# Interface mutations in a nanobody designed against FlaF

Target, the flagellar biosynthesis regulator FlaF from Hyphomicrobiales: MMYQFSYADILADDADDARARERQALDQAVALLQHAGERAAGSPEATKALDFTNDLWAFFIRDLAHPGNAMPDELRANLMSIGLGVMAECRRIALGESRDFASVAEICGIIRDGLN

Starting nanobody (VHH, 122 residues): EVQLLESGGGEVQPGGSLRLSCAASGSPFILYAVSWYRQAPGKQREWVSTIDTFSRTNYAESVKGRFTISRDNAKNTLYLQMSSLRAEDTAVYYCARGRDPVYADGDEAAYWGQGTLVTVKP

Modelled complex:
Amino acid sequence: MMYQFSYADILADDADDARARERQALDQAVALLQHAGERAAGSPEATKALDFTNDLWAFFIRDLAHPGNAMPDELRANLMSIGLGVMAECRRIALGESRDFASVAEICGIIRDGLN
Amino acid sequence: EVQLLESGGGEVQPGGSLRLSCAASGSPFILYAVSWYRQAPGKQREWVSTIDTFSRTNYAESVKGRFTISRDNAKNTLYLQMSSLRAEDTAVYYCARGRDPVYADGDEAAYWGQGTLVTVKP
Repeated sequence: MMYQFSYADILADDADDARARERQALDQAVALLQHAGERAAGSPEATKALDFTNDLWAFFIRDLAHPGNAMPDELRANLMSIGLGVMAECRRIALGESRDFASVAEICGIIRDGLN
Repeated sequence: EVQLLESGGGEVQPGGSLRLSCAASGSPFILYAVSWYRQAPGKQREWVSTIDTFSRTNYAESVKGRFTISRDNAKNTLYLQMSSLRAEDTAVYYCARGRDPVYADGDEAAYWGQGTLVTVKP
């Protein structure tokens, strides 16, 4: 019987783990934003959702901007643009200039679903 | 790839109403600000209205109070409800989409439909 361990399988497993962590973080953002949308403006739930979502996208943008990031340039630029837009809307919600938790959650969900 | 297809144009009397539609495909519709532009015969194309990802709207002064932009993200469709139409509203109307998703500060229209003709006749 032939020994079947390959380097490509190991790399695929590592990449799948990274995508799973990214998807799980975006799942959490979606859940927090949906929950916050059911509460009063300025609630602790709103603060938690906005801070988590902002911090998540700030982290993604730093990773996307890294010179060693292997993602195709156009996709990288698009995800950074989306991230900046999400963070800006989170800021507007925190300032009372918007209450659109639902759209932020939907965008995060679309990106989560596209990370396969 | 990105496709935009306008419909709903036609002839109408002054004071009349029309509803334009723009069907979008080729990328997730909600991620983009979308706009209407128009071009009257012999004139340069002019901006009419924009609706962003978060449904905030803005209008050219010439149409404010008469035109309403809206979007249905589930149907990937942009609308323009036109009311109190005037002869100067006669133009080819274009649906347009920005290049950059969501964060479109200063972004110009990058994708265009082929247009739908609106004629306001006496």

The site is a largely helical face of FlaF. In the nanobody's CDR1, P28 rests on FlaF I110, I30 on FlaF E106, and L31 on FlaF I82 and I107. In CDR2, T53 and F54 meet FlaF I107, while R56 forms a salt bridge with FlaF E89. CDR3 residues P101, V102 and Y103 lie along the target helix from N78 to G85.

Numbering is sequential along each chain and follows no antibody scheme. Target residues are labelled as such, and all others belong to the nanobody. All structures and binding outcomes here are computed rather than measured. Each candidate is compared with the parent sequence, meaning the best design up to that point.

## Contacts across the three CDRs

The predicted outcome for F54K+Y103H, relative to the starting sequence, is a large loss of binding. In the parent, F54 lies against FlaF E89, S103 and I107, while Y103 covers FlaF S81, L84 and G85 and makes a backbone hydrogen bond to that serine. The candidate cannot be placed reliably on the target, and the two mutations' effects cannot be separated here.

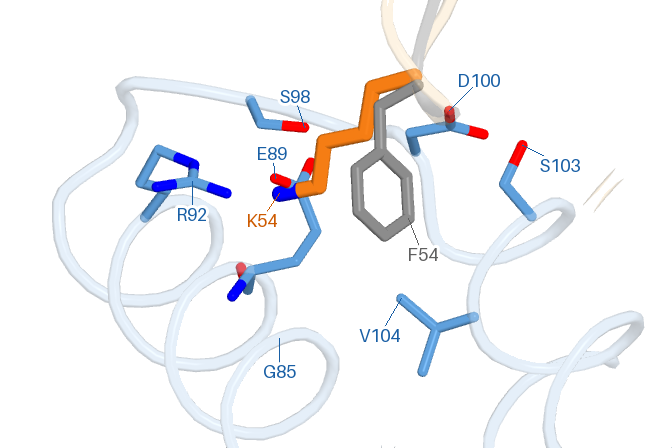
F54K overlaid on the parent pose near FlaF E89, S103 and V104, with the old side chain in gray, the new one in orange and target residues in blue. Only one of the repeated predictions is pictured each time, with dashes for its possible hydrogen bonds; the text goes by what most predictions agree on, which may be fewer bonds.

The I30Y+V102S mutant looks like a large step backward in the predictions. A bulky ring replaces the isoleucine beside FlaF E106, and a small polar group replaces the valine on FlaF I82 and G85. No dependable binding mode emerges. Crowding at the first position or lost nonpolar contact at the second could be responsible.

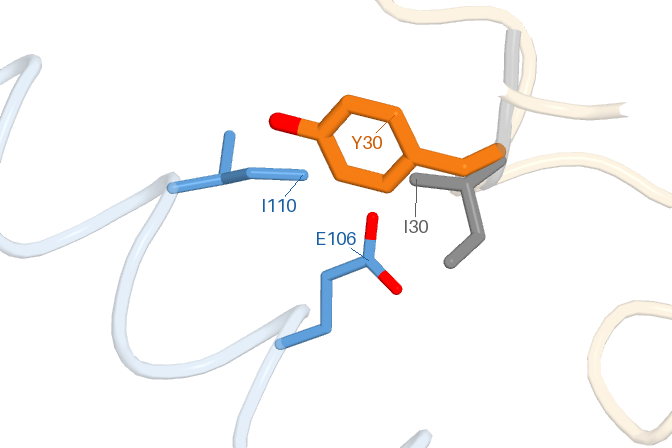
I30Y overlaid on the parent pose, with FlaF E106 and I110.

The binder bearing D52V+S55N is predicted to engage FlaF more tightly than the parent sequence does. Position 52 has no persistent target contact before or after, whereas N55 makes a hydrogen bond to FlaF S103 that the shorter serine lacks. F54 adds contacts with FlaF G85 and V104, and I30 reaches FlaF I107, although Y103 loses its backbone hydrogen bond. The amide's reach is a plausible contributor, but neither mutation is tested alone. Both are carried forward.

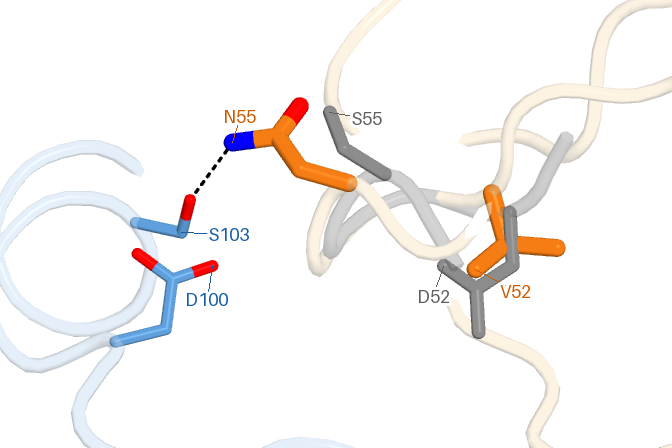
S55N and D52V, with FlaF D100 and S103.

Introducing D100V into the nanobody gives tighter predicted binding. The aspartate has no stable target contact, and the valine only grazes FlaF S81, while Y103 regains its starting contact with FlaF L84. So little direct contact suggests an indirect benefit, perhaps from removing a charge near the interface or steadying CDR3 with a branched side chain. V100 joins the parent sequence.

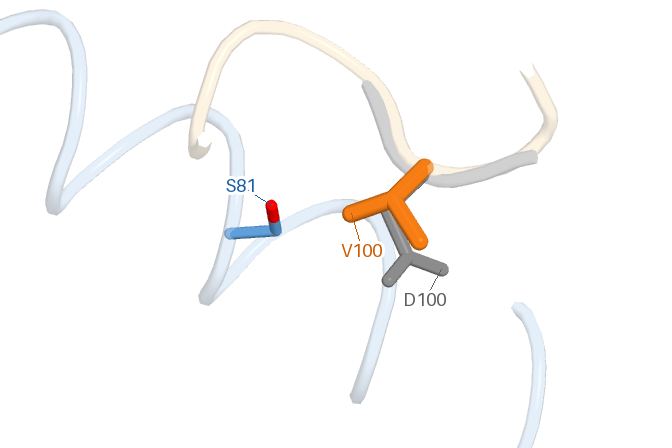
Nanobody D100V beside FlaF S81.

For V100R+V102P, the computed outcome against this new parent is a large loss. R100 merely brushes FlaF N78, much as the valine does FlaF S81. P102 gives up the packing on FlaF I82 and G85 and makes only marginal contact with FlaF S81. That lost packing is a likely cause, though the added charge or proline's backbone constraint may contribute.

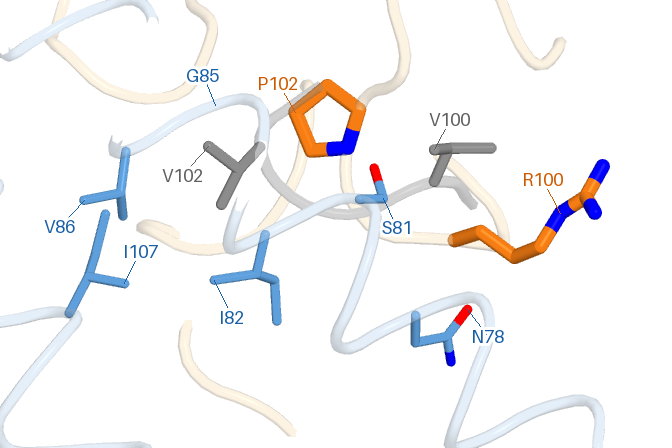
V102P and V100R, with FlaF N78, S81, I82 and G85.

## CDR2 near FlaF E89, and the flanking loops

In the predictions, F54T+R56L looks like a major setback. The parent's F54 spans FlaF G85, E89, S103, V104 and I107, while R56 pairs with FlaF E89 and leans on the like-charged FlaF R92. The candidate has no well-defined pose. Any relief of repulsion appears insufficient to offset removing both the ring and the salt bridge.

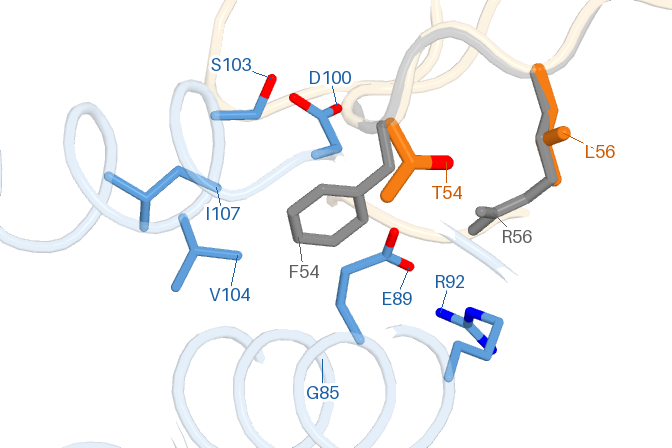
F54T and R56L overlaid on the parent pose, with FlaF E89, R92, V104 and I107.

With F54I alone, the binder is expected to engage the target far less tightly than the parent does. Its position on FlaF becomes uncertain, so no new contacts can be assigned. Because isoleucine is also strongly nonpolar, hydrophobicity alone seems insufficient here. A flat ring probably bridges FlaF G85 and I107 in a way that a shorter, branched chain cannot.

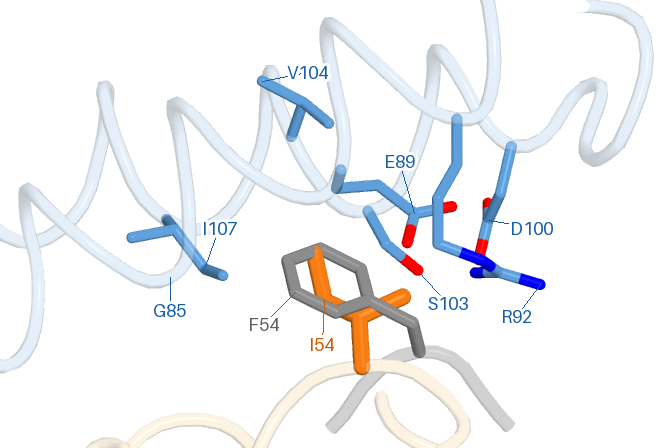
F54I among FlaF G85, E89, V104 and I107.

Introducing F29L+Y103H yields tighter modelled binding. Position 29 has no lasting target contact in either form, and H103 gives up the tyrosine's packing on FlaF S81 and L84. The gains lie elsewhere: N55 now holds hydrogen bonds to both FlaF D100 and S103, and framework N73 bonds to FlaF E106, while I30 leaves FlaF I107. The nanobody may settle a little differently, but the mutated residues' own contacts do not explain the gain. Both mutations enter the parent sequence. Since H103 is tolerated here, F54K is the likelier cause of the first candidate's loss.

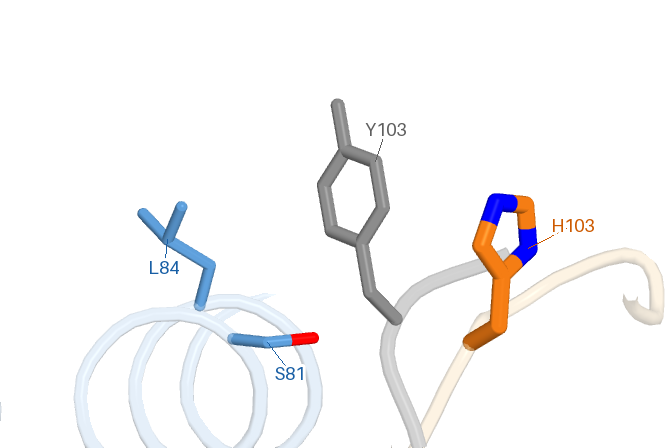
Y103H beside FlaF S81 and L84.

Against the updated parent, the predicted outcome for F54E is a large loss. The nanobody adopts a different pose, in which E54 touches FlaF Q24 instead of the surface the ring occupies. A carboxylate is probably a poor match for the original location, between acidic FlaF E89 and nonpolar FlaF V104 and I107.

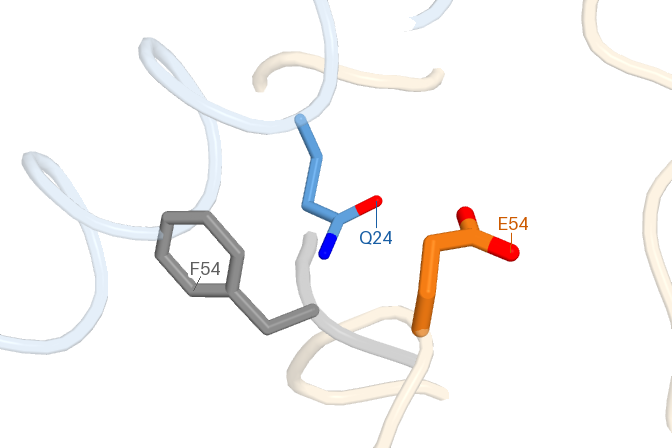
F54E near FlaF Q24, with the parent binder overlaid on the new pose.

The F54L mutant looks much weaker than the parent in the calculations. No reliable pose replaces the ring's contacts across the two target helices. Leucine branches at the same carbon as phenylalanine, so the isoleucine result is unlikely to reflect branch position alone. The ring's breadth and flatness seem to matter.

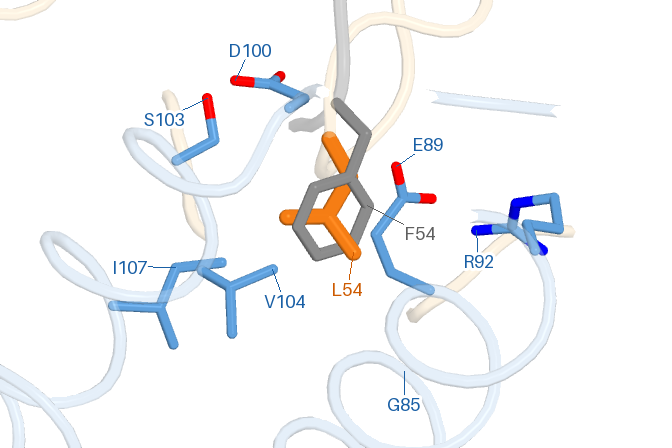
F54L among FlaF G85, E89, S103, V104 and I107.

The binder bearing F54R is predicted to hold FlaF far less tightly than the parent does. Arginine could in principle pair with FlaF E89, but no trustworthy complex is obtained. As with lysine, a flexible, charged chain appears to be a poor substitute for a ring lying on FlaF V104 and I107.

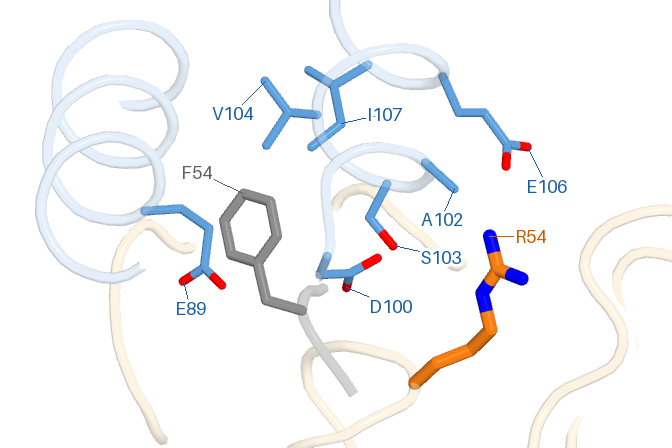
F54R overlaid on the parent pose, with FlaF E89, D100, V104 and I107.

## CDR3 along FlaF N78 to G85

Introducing V102W leads to much looser predicted binding. Tryptophan keeps the contact with FlaF G85 and adds packing and a backbone hydrogen bond at FlaF S81, but loses FlaF I82. In CDR2, F54 gains contact with FlaF D100, while N55 loses both hydrogen bonds and R56 leaves FlaF R92. The bulky indole may shift the nanobody enough to disturb the neighbouring loop.

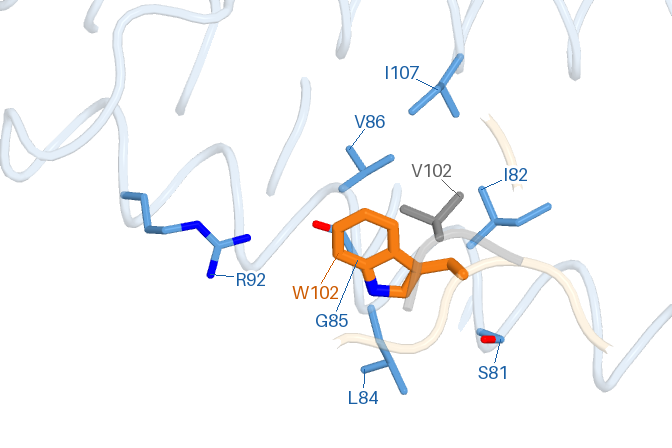
V102W with FlaF S81, I82 and G85.

The computed outcome for N55H+P101R, relative to the parent, is a large loss. H55 only skims FlaF D100 and S103, where asparagine forms hydrogen bonds. R101 retains neither the proline's packing on FlaF N78, S81 and I82 nor its backbone bond to that serine. New contacts of I30 with FlaF I107 and of V100 with FlaF N78 apparently fail to compensate. Either mutation could account for the loss.

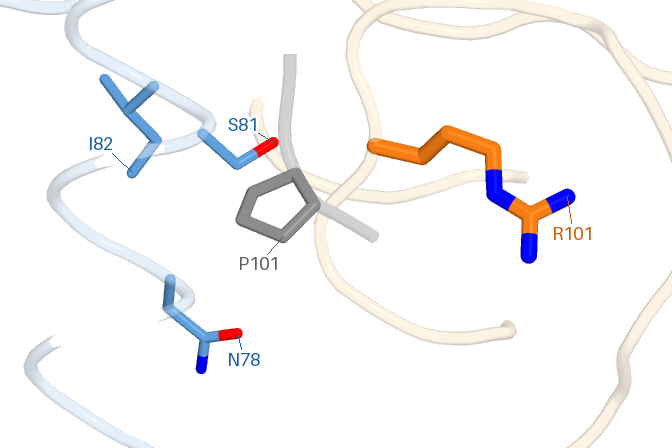
P101R with FlaF N78, S81 and I82.

As modelled, V100G+A109P looks like a large step backward. Glycine removes the valine's light touch on FlaF S81, and position 109 has no consistent target contact in either form. Elsewhere, I30 gains FlaF I107, but T53 loses it and both N55 hydrogen bonds disappear. Glycine loosens a backbone and proline restricts it, so an altered CDR3 shape may propagate across the interface.

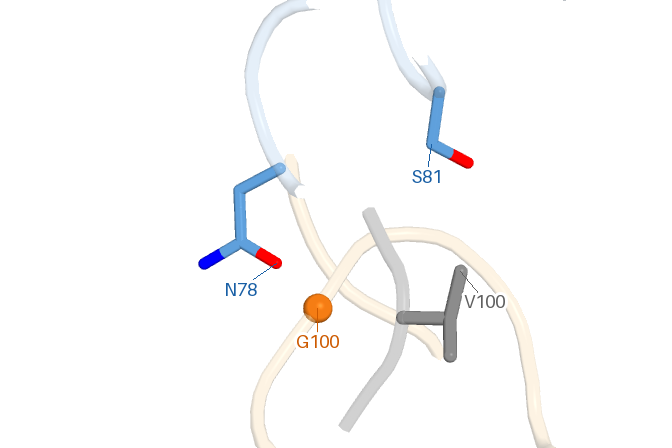
V100G near FlaF N78 and S81.

## The surface around FlaF I107

The binder carrying I30F is expected to engage the target much less tightly than the parent does. Where isoleucine touches only FlaF E106, phenylalanine also reaches FlaF S103, I107 and I110. However, P28 loses FlaF I110, L31 loses FlaF I107, and N55 loses its bond to FlaF D100. The ring seems to gain its contacts by displacing its neighbours.

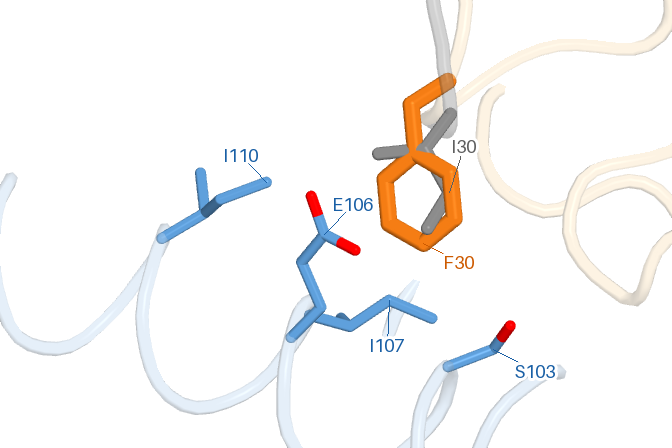
I30F with FlaF S103, E106, I107 and I110.

Introducing I30V+N55F gives far looser computed binding. V30 preserves the contact with FlaF E106, but F55 cannot hydrogen-bond through its side chain and scarcely meets FlaF D100 and S103. The contacts point to position 55, consistent with the histidine candidate, although a cost from I30V is not excluded.

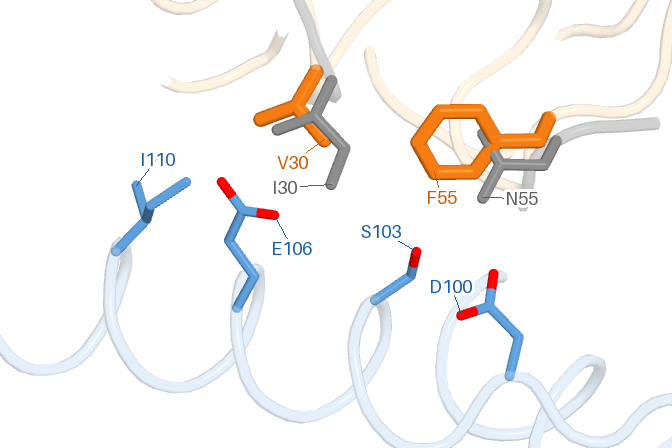
I30V and N55F, with FlaF D100, S103, E106 and I110.

For F54Y+V102T, the predicted outcome is a loss, though a smaller one than the preceding losses. Y54 keeps the phenylalanine's contacts and adds a hydrogen bond to the backbone of FlaF V86. T102 leaves FlaF I82 and G85 for a glancing contact with FlaF S81, and R56 no longer rests on FlaF R92. Threonine resembles valine in shape, so its polarity is a plausible cause, but the effect of tyrosine alone remains unknown.

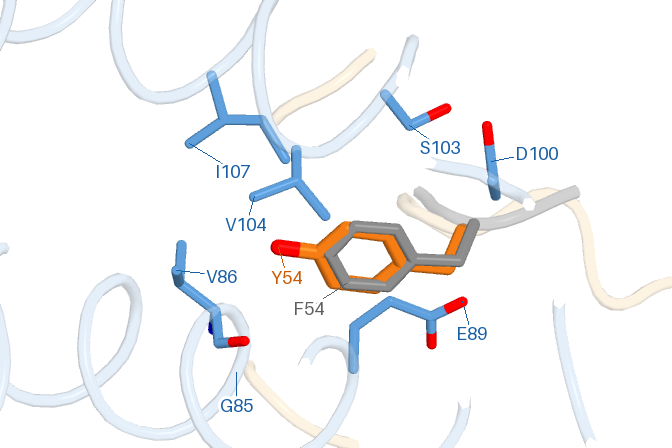
F54Y with FlaF G85, V86, E89, V104 and I107.

The V102F mutant looks far weaker than the parent in the predictions. Phenylalanine retains FlaF I82 and G85 and extends to FlaF I107, which I30 also reaches, yet N55 loses both hydrogen bonds. As with tryptophan, extra bulk at position 102 appears to come at the expense of polar contacts in CDR2.

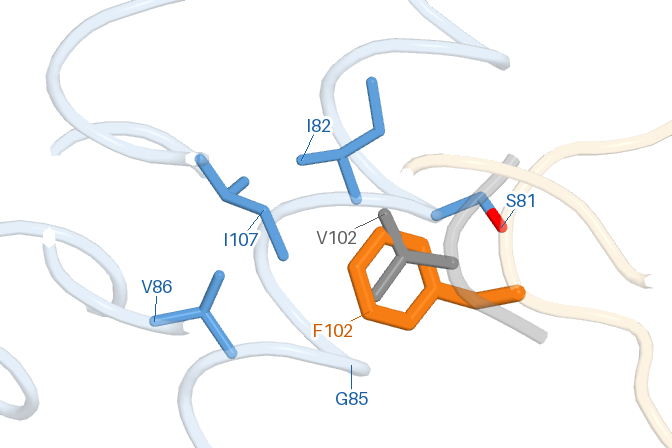
V102F with FlaF I82, G85 and I107.

## The whole interface

The best design carries F29L+D52V+S55N+D100V+Y103H. It is predicted to bind far better than the starting nanobody, and its interface is modelled with confidence.

Final sequence: EVQLLESGGGEVQPGGSLRLSCAASGSPLILYAVSWYRQAPGKQREWVSTIVTFNRTNYAESVKGRFTISRDNAKNTLYLQMSSLRAEDTAVYYCARGRVPVHADGDEAAYWGQGTLVTVKP

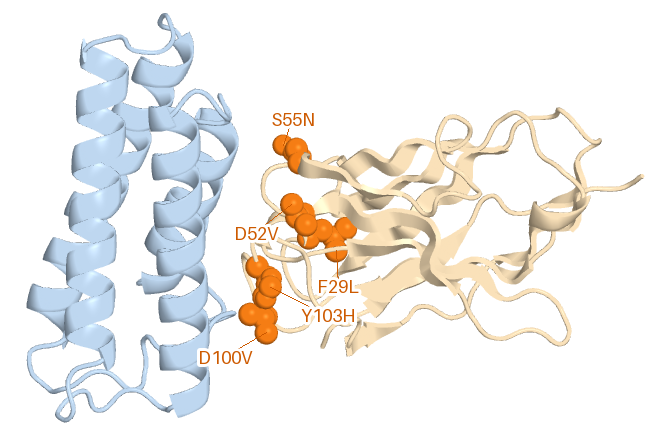
The final complex, with FlaF in pale blue, the nanobody in pale orange and side chains that differ from the start as orange spheres.

The predictions favor an aromatic ring at position 54, with phenylalanine spanning FlaF G85, E89, S103, V104 and I107. Beside it, they favor an amide at position 55 that can hydrogen-bond to FlaF D100 and S103. In CDR3, the preferred arrangement is proline at 101 on FlaF N78, S81 and I82, a compact nonpolar valine at 102 on FlaF I82 and G85, and valine rather than aspartate at 100. The R56 salt bridge to FlaF E89, the N73 hydrogen bond to FlaF E106, and packing by P28, I30, L31 and T53 along FlaF E106 to I110 complete the interface, although most of these are not tested individually.

The predictions disfavor aliphatic or charged residues at 54 and large rings at 30 or 102. On the weaker evidence of paired mutations, they also disfavor polar residues or proline at 102, rings at 55, arginine at 101, and glycine or arginine at 100. Additional contacts at one position are a poor guide to predicted binding when the N55 hydrogen bonds or neighbouring packing are lost in exchange.